# Side-chain swaps in a nanobody against a DUF2589 domain-containing protein

The target was a DUF2589 domain-containing protein, possibly a single domain of it: MPVLDPIKAALTDHLQTLIKKMTIGSGNTQASSRDGGSGNPLFSKSVEIQRVDERTLSMTALFDSQLTTEQSISEVVLHGDNPLDTPAFRATFMPITKNTSNEVRVDILMEVR

The binder started as this nanobody, with both chains numbered sequentially: QVQLVESGGGLVQAGGSLRLSCAASGFTFSRYEMAWYRQAPGKQRELVAAIDTNGIPNYADFVKGRFTISRGNAKNTVYLQMNSLSVEDTAVYYCATVVEIRGDEERFYWGQGTQVTVSS

Folding the sequences together gives this model.
């Protein structure tokens, strides 16, 4: 077993304790390490976390709330218990439409390297 | 239906002060944390201050004691007192809250924003 594996496992343990919720939104700015959060957050939900291996987490949330109007979903943020706090992770993607007839499921695989 | 309406923005000289207000309706105000965010042109929206249901505030580092968030639960209103303003504080200021809509799912609600412009 490489010497680095115990350190990666410890960092992965810590990430698992910090990440509690996932927020989706319609922000369109490119993600960067200097992001202060979602550009236009819309919904937040508790994340289901599974440990895949010593350095990898699988994180999932299903957003199935009914809307009265269409929303464009183009970003995801991972954060602690309070969705108003600074996030640990943000990604943007090509917009998908959420409306009254569909659900949005986000799956994130996070690997400590 | 949740509604947040900001007021109190405007043009002010550097070193000056402004007080923002946000009138809230459509939810049980006293049960939810309230926050102020701001967004300058070309920048991401960023947290300025938040205040929990017990009245305990939390501030972004850049505030450096210059701003004070408060809430009047009887008036369903959250306030932001901004002192010692500088040009870097120029932004649209938004009132925000996160309200549970079912189970563990929460929805963000935002006001329309109020413009704060600080001139040198």
């Amino acid at each position: 077993m490489p010497v680095l594996d115990p350190i990666k496992a410890a960092l992965t343990d810590h990430l698992q304790t910090l990440i509690k919720k996932m927020t989706i939104g319609s922000g369109n700015t490119q993600a960067s390490s200097r992001d202060g959060g979602s550009g236009n957050p819309l919904f937040s939900k508790s994340v289901e976390i599974q440990r895949v291996d010593e350095r990898t987490l699988s994180m999932t949330a299903l957003f199935d709330s009914q809307l009265t109007t269409e929303q464009s979903i183009s970003e995801v943020v991972l954060h602690g218990d309070n969705p108003l706090d600074t996030p640990a992770f943000r990604a943007t993607f090509m917009p998908i439409t959420k409306n009254t007839s569909n659900e949005v499921r986000v799956d994130i695989l996070m690997e400590v390297r | 239906q949740v509604q947040l309406v900001e007021s109190g923005g405007g043009l002010v000289q550097a070193g000056g002060s402004l007080r923002l207000s946000c009138a809230a309706s459509g939810f049980t105000f006293s049960r939810y944390e309230m926050a102020w965010y701001r967004q300058a042109p070309g920048k991401q929206r960023e947290l300025v201050a938040a205040i929990d249901t017990n009245g305990i505030p939390n501030y972004a580092d850049f505030v450096k004691g210059r701003f004070t968030i408060s809430r009047g639960n009887a008036k369903n209103t959250v306030y932001l007192q901004m002192n010692s303003l500088s040009v870097e504080d120029t932004a649209v200021y938004y009132c925000a809250t996160v309200v549970e809509i079912r189970g563990d799912e929460e929805r963000f609600y935002w006001g329309q924003g109020t413009q704060v412009t600080v001139s040198s």

All structures and changes in binding were computed predictions, and none was checked by experiment.

## CDR3 along the target's strands

The predicted outcome of I101V, in the binder's CDR3, was no real change in binding. I101 had rested against target F43, while the shorter valine only grazed target S65. That contact with F43 seemed dispensable, and the starting sequence remained the working design.

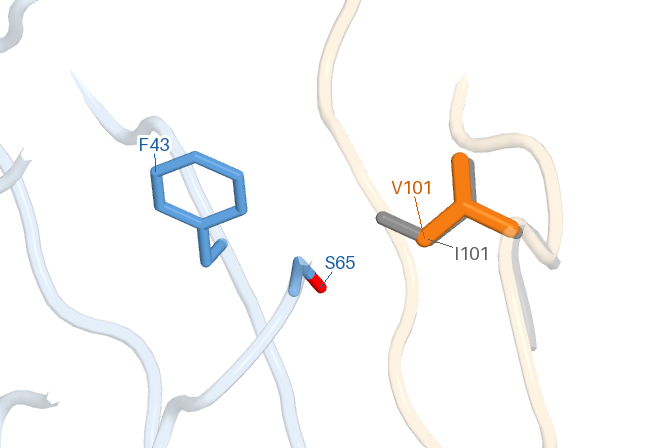
I101V near target F43 and S65, with the old side chain gray, the new one orange and target residues blue. These views use one predicted model apiece and draw its polar contacts as dashes; the text counts only contacts that most of the models share.

Following E106Q, the modelled complex was about equally stable, and the swap was not kept. A salt bridge to target K21 became a hydrogen bond, while the backbone pairing with target S44 survived. A neutral polar group apparently served as well as the charge.

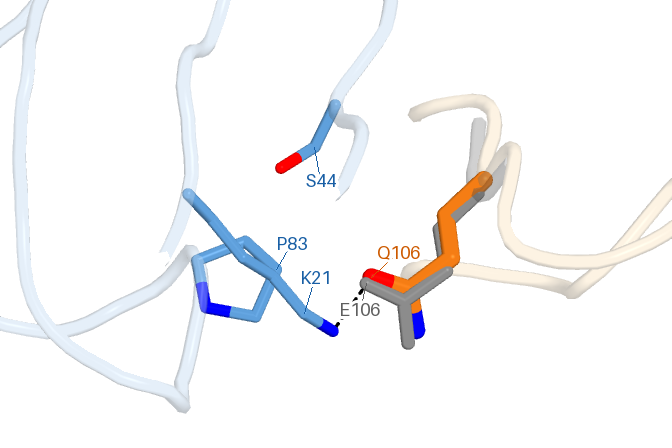
E106Q with target K21, S44 and P83.

When R107F was tried, binding held steady in the model. Arginine had lain against target F43, and phenylalanine covered both F43 and its neighbor L42. Small contacts appeared elsewhere, but binder E105 lost its salt bridge to target K45. The positive charge at 107 looked unnecessary, though the working design kept arginine.

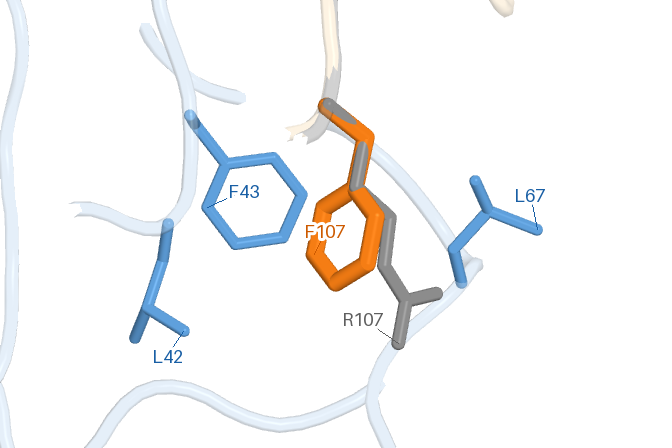
R107F beside target L42, F43 and L67.

## CDR1 and the far end of CDR3

E33Q, in the binder's CDR1, left predicted binding flat against the working design and was set aside. Like glutamate, the similarly shaped glutamine hydrogen-bonded to target N82 and leaned on target L84.

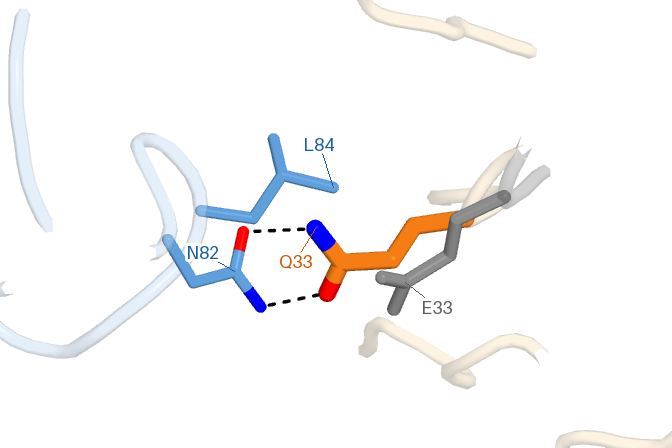
E33Q facing target N82 and L84.

With F108N in place, the target was predicted to be engaged far worse than by the working design. Binder F108 had nestled among target T23, P41, L42, F43 and P83, its backbone hydrogen-bonded to that of L42. The variant could not be placed reliably, plausibly because a small polar amide was a poor substitute for a ring on this mostly nonpolar patch.

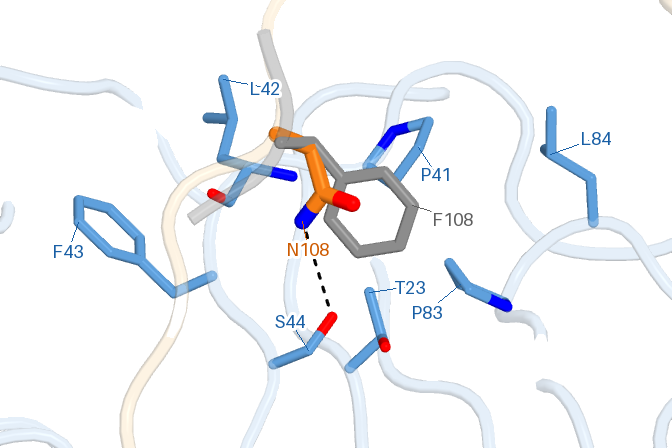
F108N among target T23, P41, L42, F43 and P83.

The computed outcome of R107D was a large loss of binding. Arginine had covered target F43, but the aspartate design gave no dependable structure to compare. Since phenylalanine had been tolerated, the likely trouble was a short, negatively charged side chain beside the target's aromatic ring.

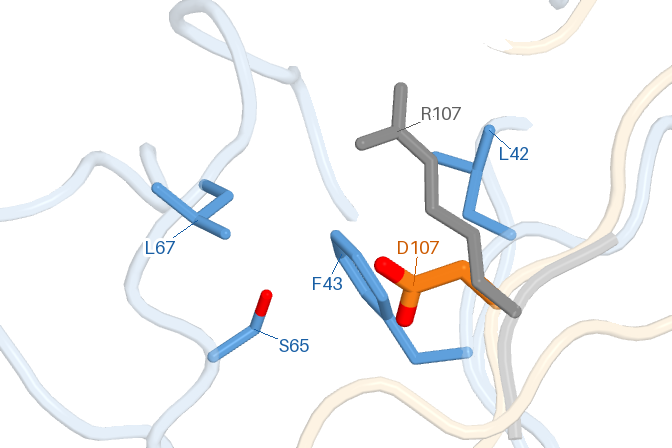
R107D near target L42, F43, S65 and L67.

Following E33T, the complex was predicted to be about as stable as before. Threonine gave up the hydrogen bond to target N82 and only brushed target L84, suggesting that neither contact of glutamate contributed much. The working design stayed unchanged.

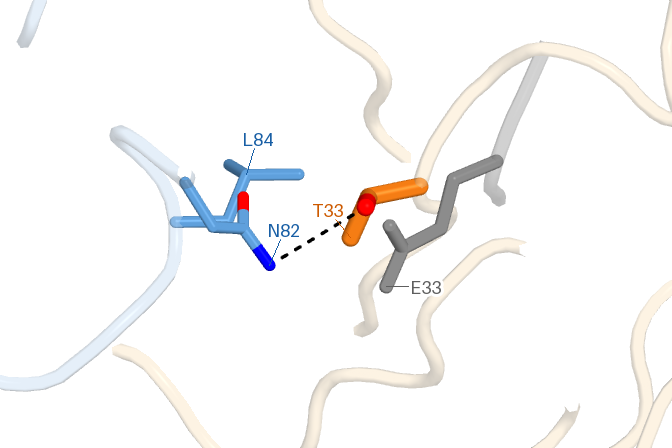
E33T beside target N82 and L84.

When F108M was tried, modelled binding dropped sharply, and no trustworthy arrangement of the complex emerged. Methionine's flexible, nonpolar chain apparently could not replace the flat ring that had spanned target P41, L42 and P83.

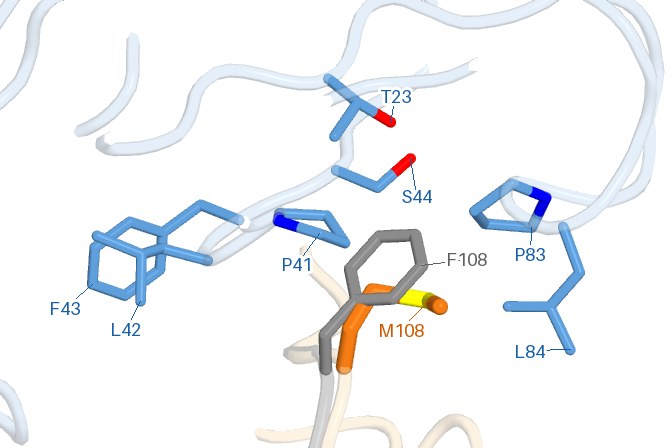
F108M with target T23, P41, L42, F43 and P83.

## CDR3 around target F43

E105L on the binder raised predicted binding above that of the working design. Glutamate had formed a salt bridge with target K45 and a hydrogen bond with target S65, but it also sat near the negative charge of target D64. Leucine instead settled against target F43, K45, F63 and L67, and binder R102 gained a hydrogen bond to target Q66. Covering nonpolar surface and relieving repulsion probably outweighed the lost polar bonds, which often add little when exposed to water. E105L was carried forward.

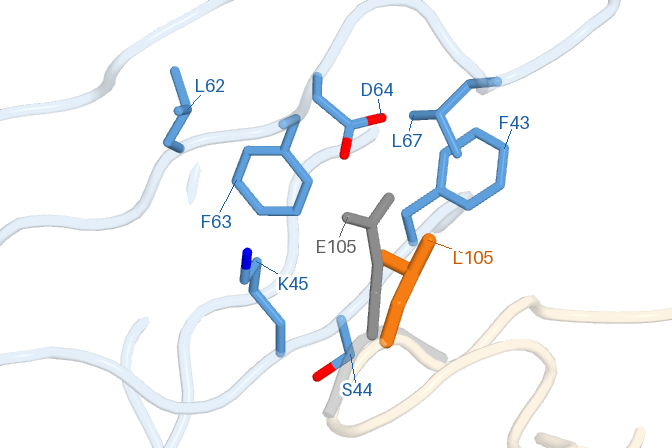
E105L among target F43, K45, F63, D64 and L67.

With F108E in place, the modelled binder engaged the target far worse than the new working design did. Its position on the target was uncertain, so no new contacts could be read. Putting a charge where the ring had met target P41, L42 and P83 presumably carried a heavy cost in shedding water.

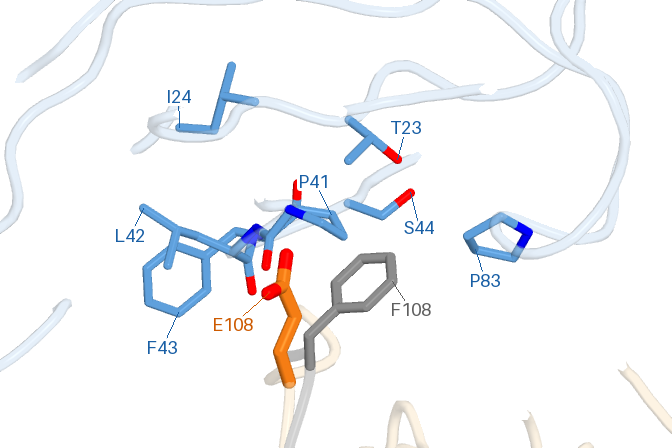
F108E laid onto the earlier design's pose, near target T23, P41, L42, F43 and P83.

The predicted outcome of F108M, now alongside L105, was a loss of binding. Methionine kept the backbone bond to target L42 and touched target P41, P83 and L84, but lost the ring's packing against T23, L42 and F43. The binder shifted, and its framework residue Q44 lost contacts with target N28 and T29. The ring may therefore have helped set the position of the whole nanobody.

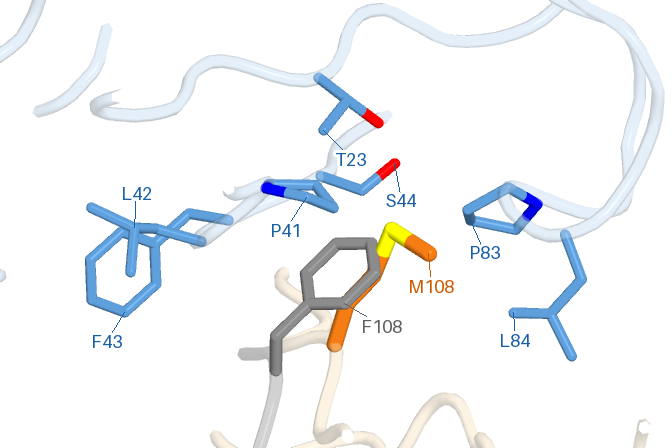
F108M in the L105 design, with target T23, P41, L42, F43, P83 and L84.

Following R107V, the computed complex was far less stable and had no reliable geometry. Valine, like aspartate, may have been too short to cover target F43 as arginine and phenylalanine had. Reach seemed to matter more here than charge.

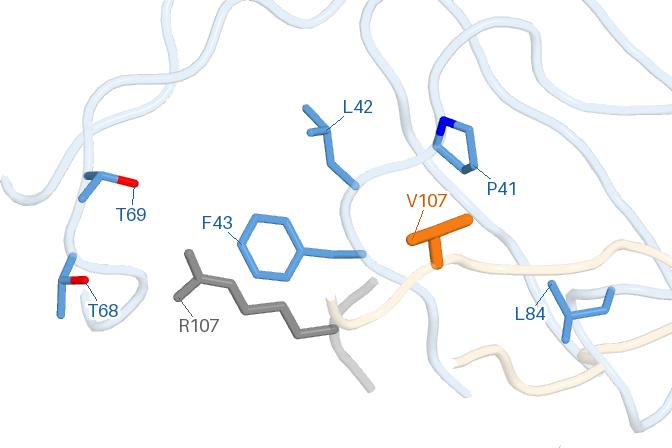
R107V laid onto the earlier design's pose, near target P41, L42 and F43.

When L105I was tried, predicted binding held steady. Isoleucine kept the contacts with target K45 and L67 but not those with F43 and F63. Having a nonpolar group in place of the acid seemed more important than its exact branching. Leucine stayed in the working design.

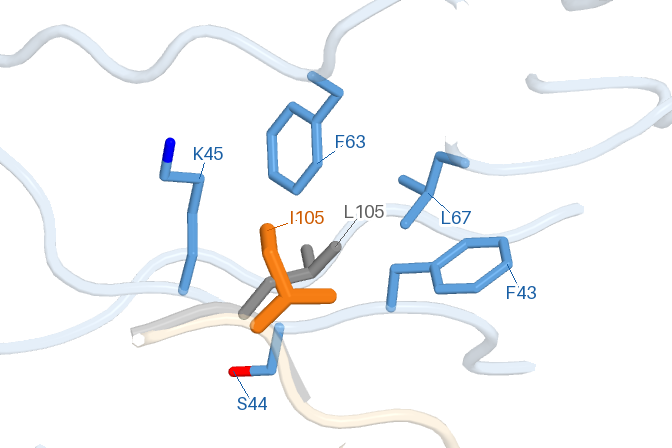
L105I with target F43, K45, F63 and L67.

I101L on the binder left modelled binding level with the working design and was not adopted. Isoleucine by now only skimmed target F43, and leucine did the same. A few neighboring contacts changed, but as with valine, the position appeared to bear little load.

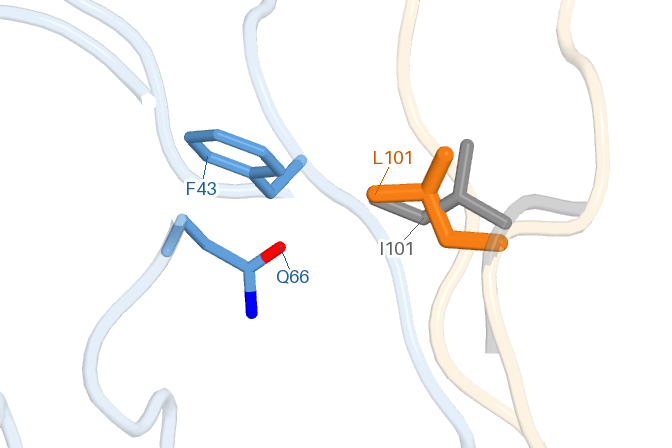
I101L near target F43 and Q66.

## The target loop around P83 and L84

With A50W in place in CDR2, the target was predicted to be engaged better than by the working design. Alanine had scarcely reached target L84, whereas tryptophan pressed against both N82 and L84. The large ring probably filled unused space beside this loop, enough to offset the contact that binder F108 lost with target F43. A50W joined E105L in the working design.

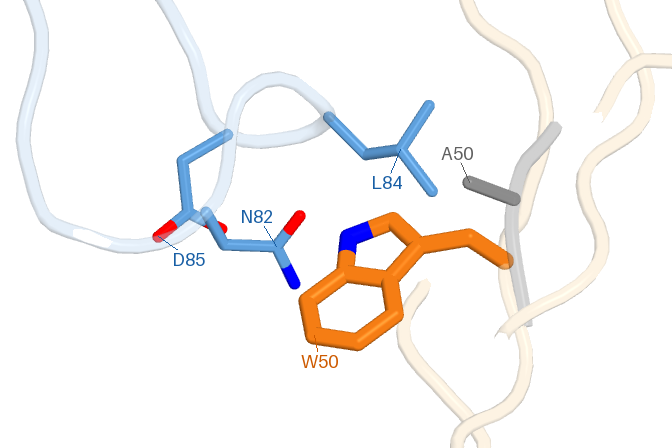
A50W beside target N82, L84 and D85.

The computed outcome of E33P was a gain in binding. In this working design, glutamate had offered only its hydrogen bond to target N82. Proline traded that for contact with target L84, and binder R45 gained a hydrogen bond to the backbone of target G39. Glutamine had also touched L84 in an earlier design without benefit, so proline's rigidity or its fit alongside binder W50 may have mattered, though the contacts did not settle this. E33P was kept.

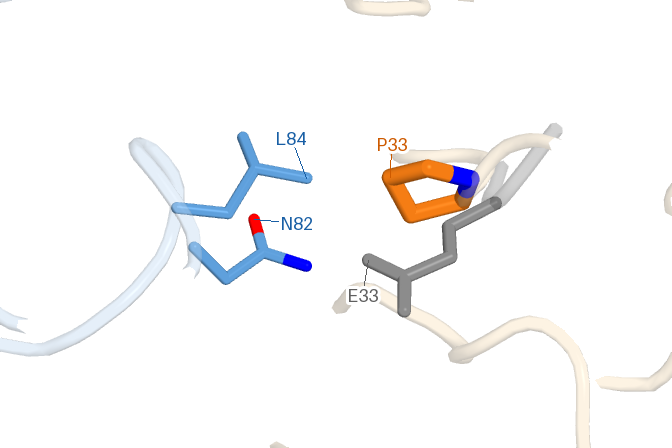
E33P facing target N82 and L84.

Following F108I, the predicted complex was less stable, and phenylalanine stayed. Isoleucine retained the backbone bond and the contacts with target P41, L42 and P83, and it gained F43 but lost T23. Elsewhere, binder W50 lost its hold on target L84 and binder L105 left target F43, although binder Y37 and V98 made new contacts with L84. The smaller, branched side chain seemed to disturb packing well beyond its own site.

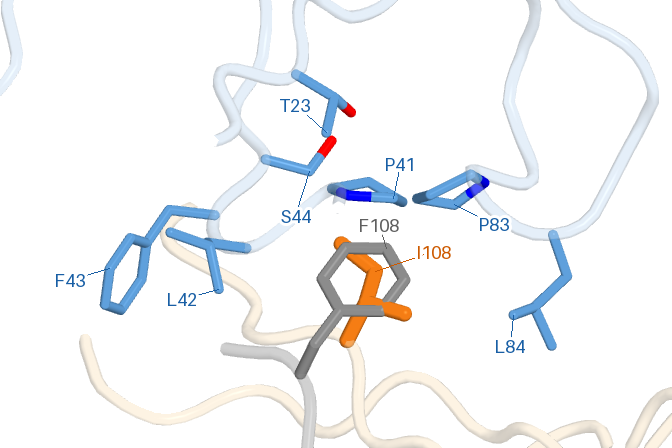
F108I among target T23, P41, L42, F43, P83 and L84.

## The whole interface

The best design combined E33P, A50W and E105L, and its predicted binding ranked far above that of the start.

Its sequence was: QVQLVESGGGLVQAGGSLRLSCAASGFTFSRYPMAWYRQAPGKQRELVAWIDTNGIPNYADFVKGRFTISRGNAKNTVYLQMNSLSVEDTAVYYCATVVEIRGDLERFYWGQGTQVTVSS

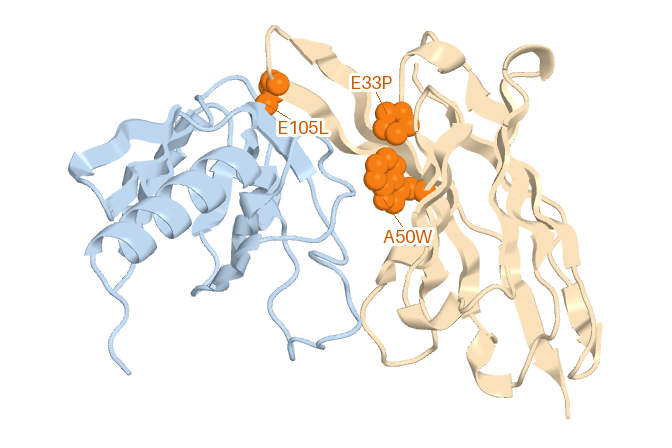
The final complex, with the target pale blue, the binder pale orange and the side chains changed by E33P, A50W and E105L as orange spheres.

The predictions favored a binder that covered two neighboring surfaces of the target: the strand around F43 and the loop around L84. Along the strand, binder residues 106 and 108 paired backbones with target S44 and L42. Position 108 did best with phenylalanine, 107 with a long or aromatic side chain over target F43, and 105 with leucine or isoleucine. At the loop, the models preferred a bulky tryptophan at binder position 50 and proline at 33, which joined binder A35 and Y37 around target L84.

Binder positions 101 and 106 tolerated conservative swaps without predicted benefit. The choices to avoid, according to the models, were an acid at 105 near target D64, a short side chain at 107, and polar or aliphatic replacements for the ring at 108.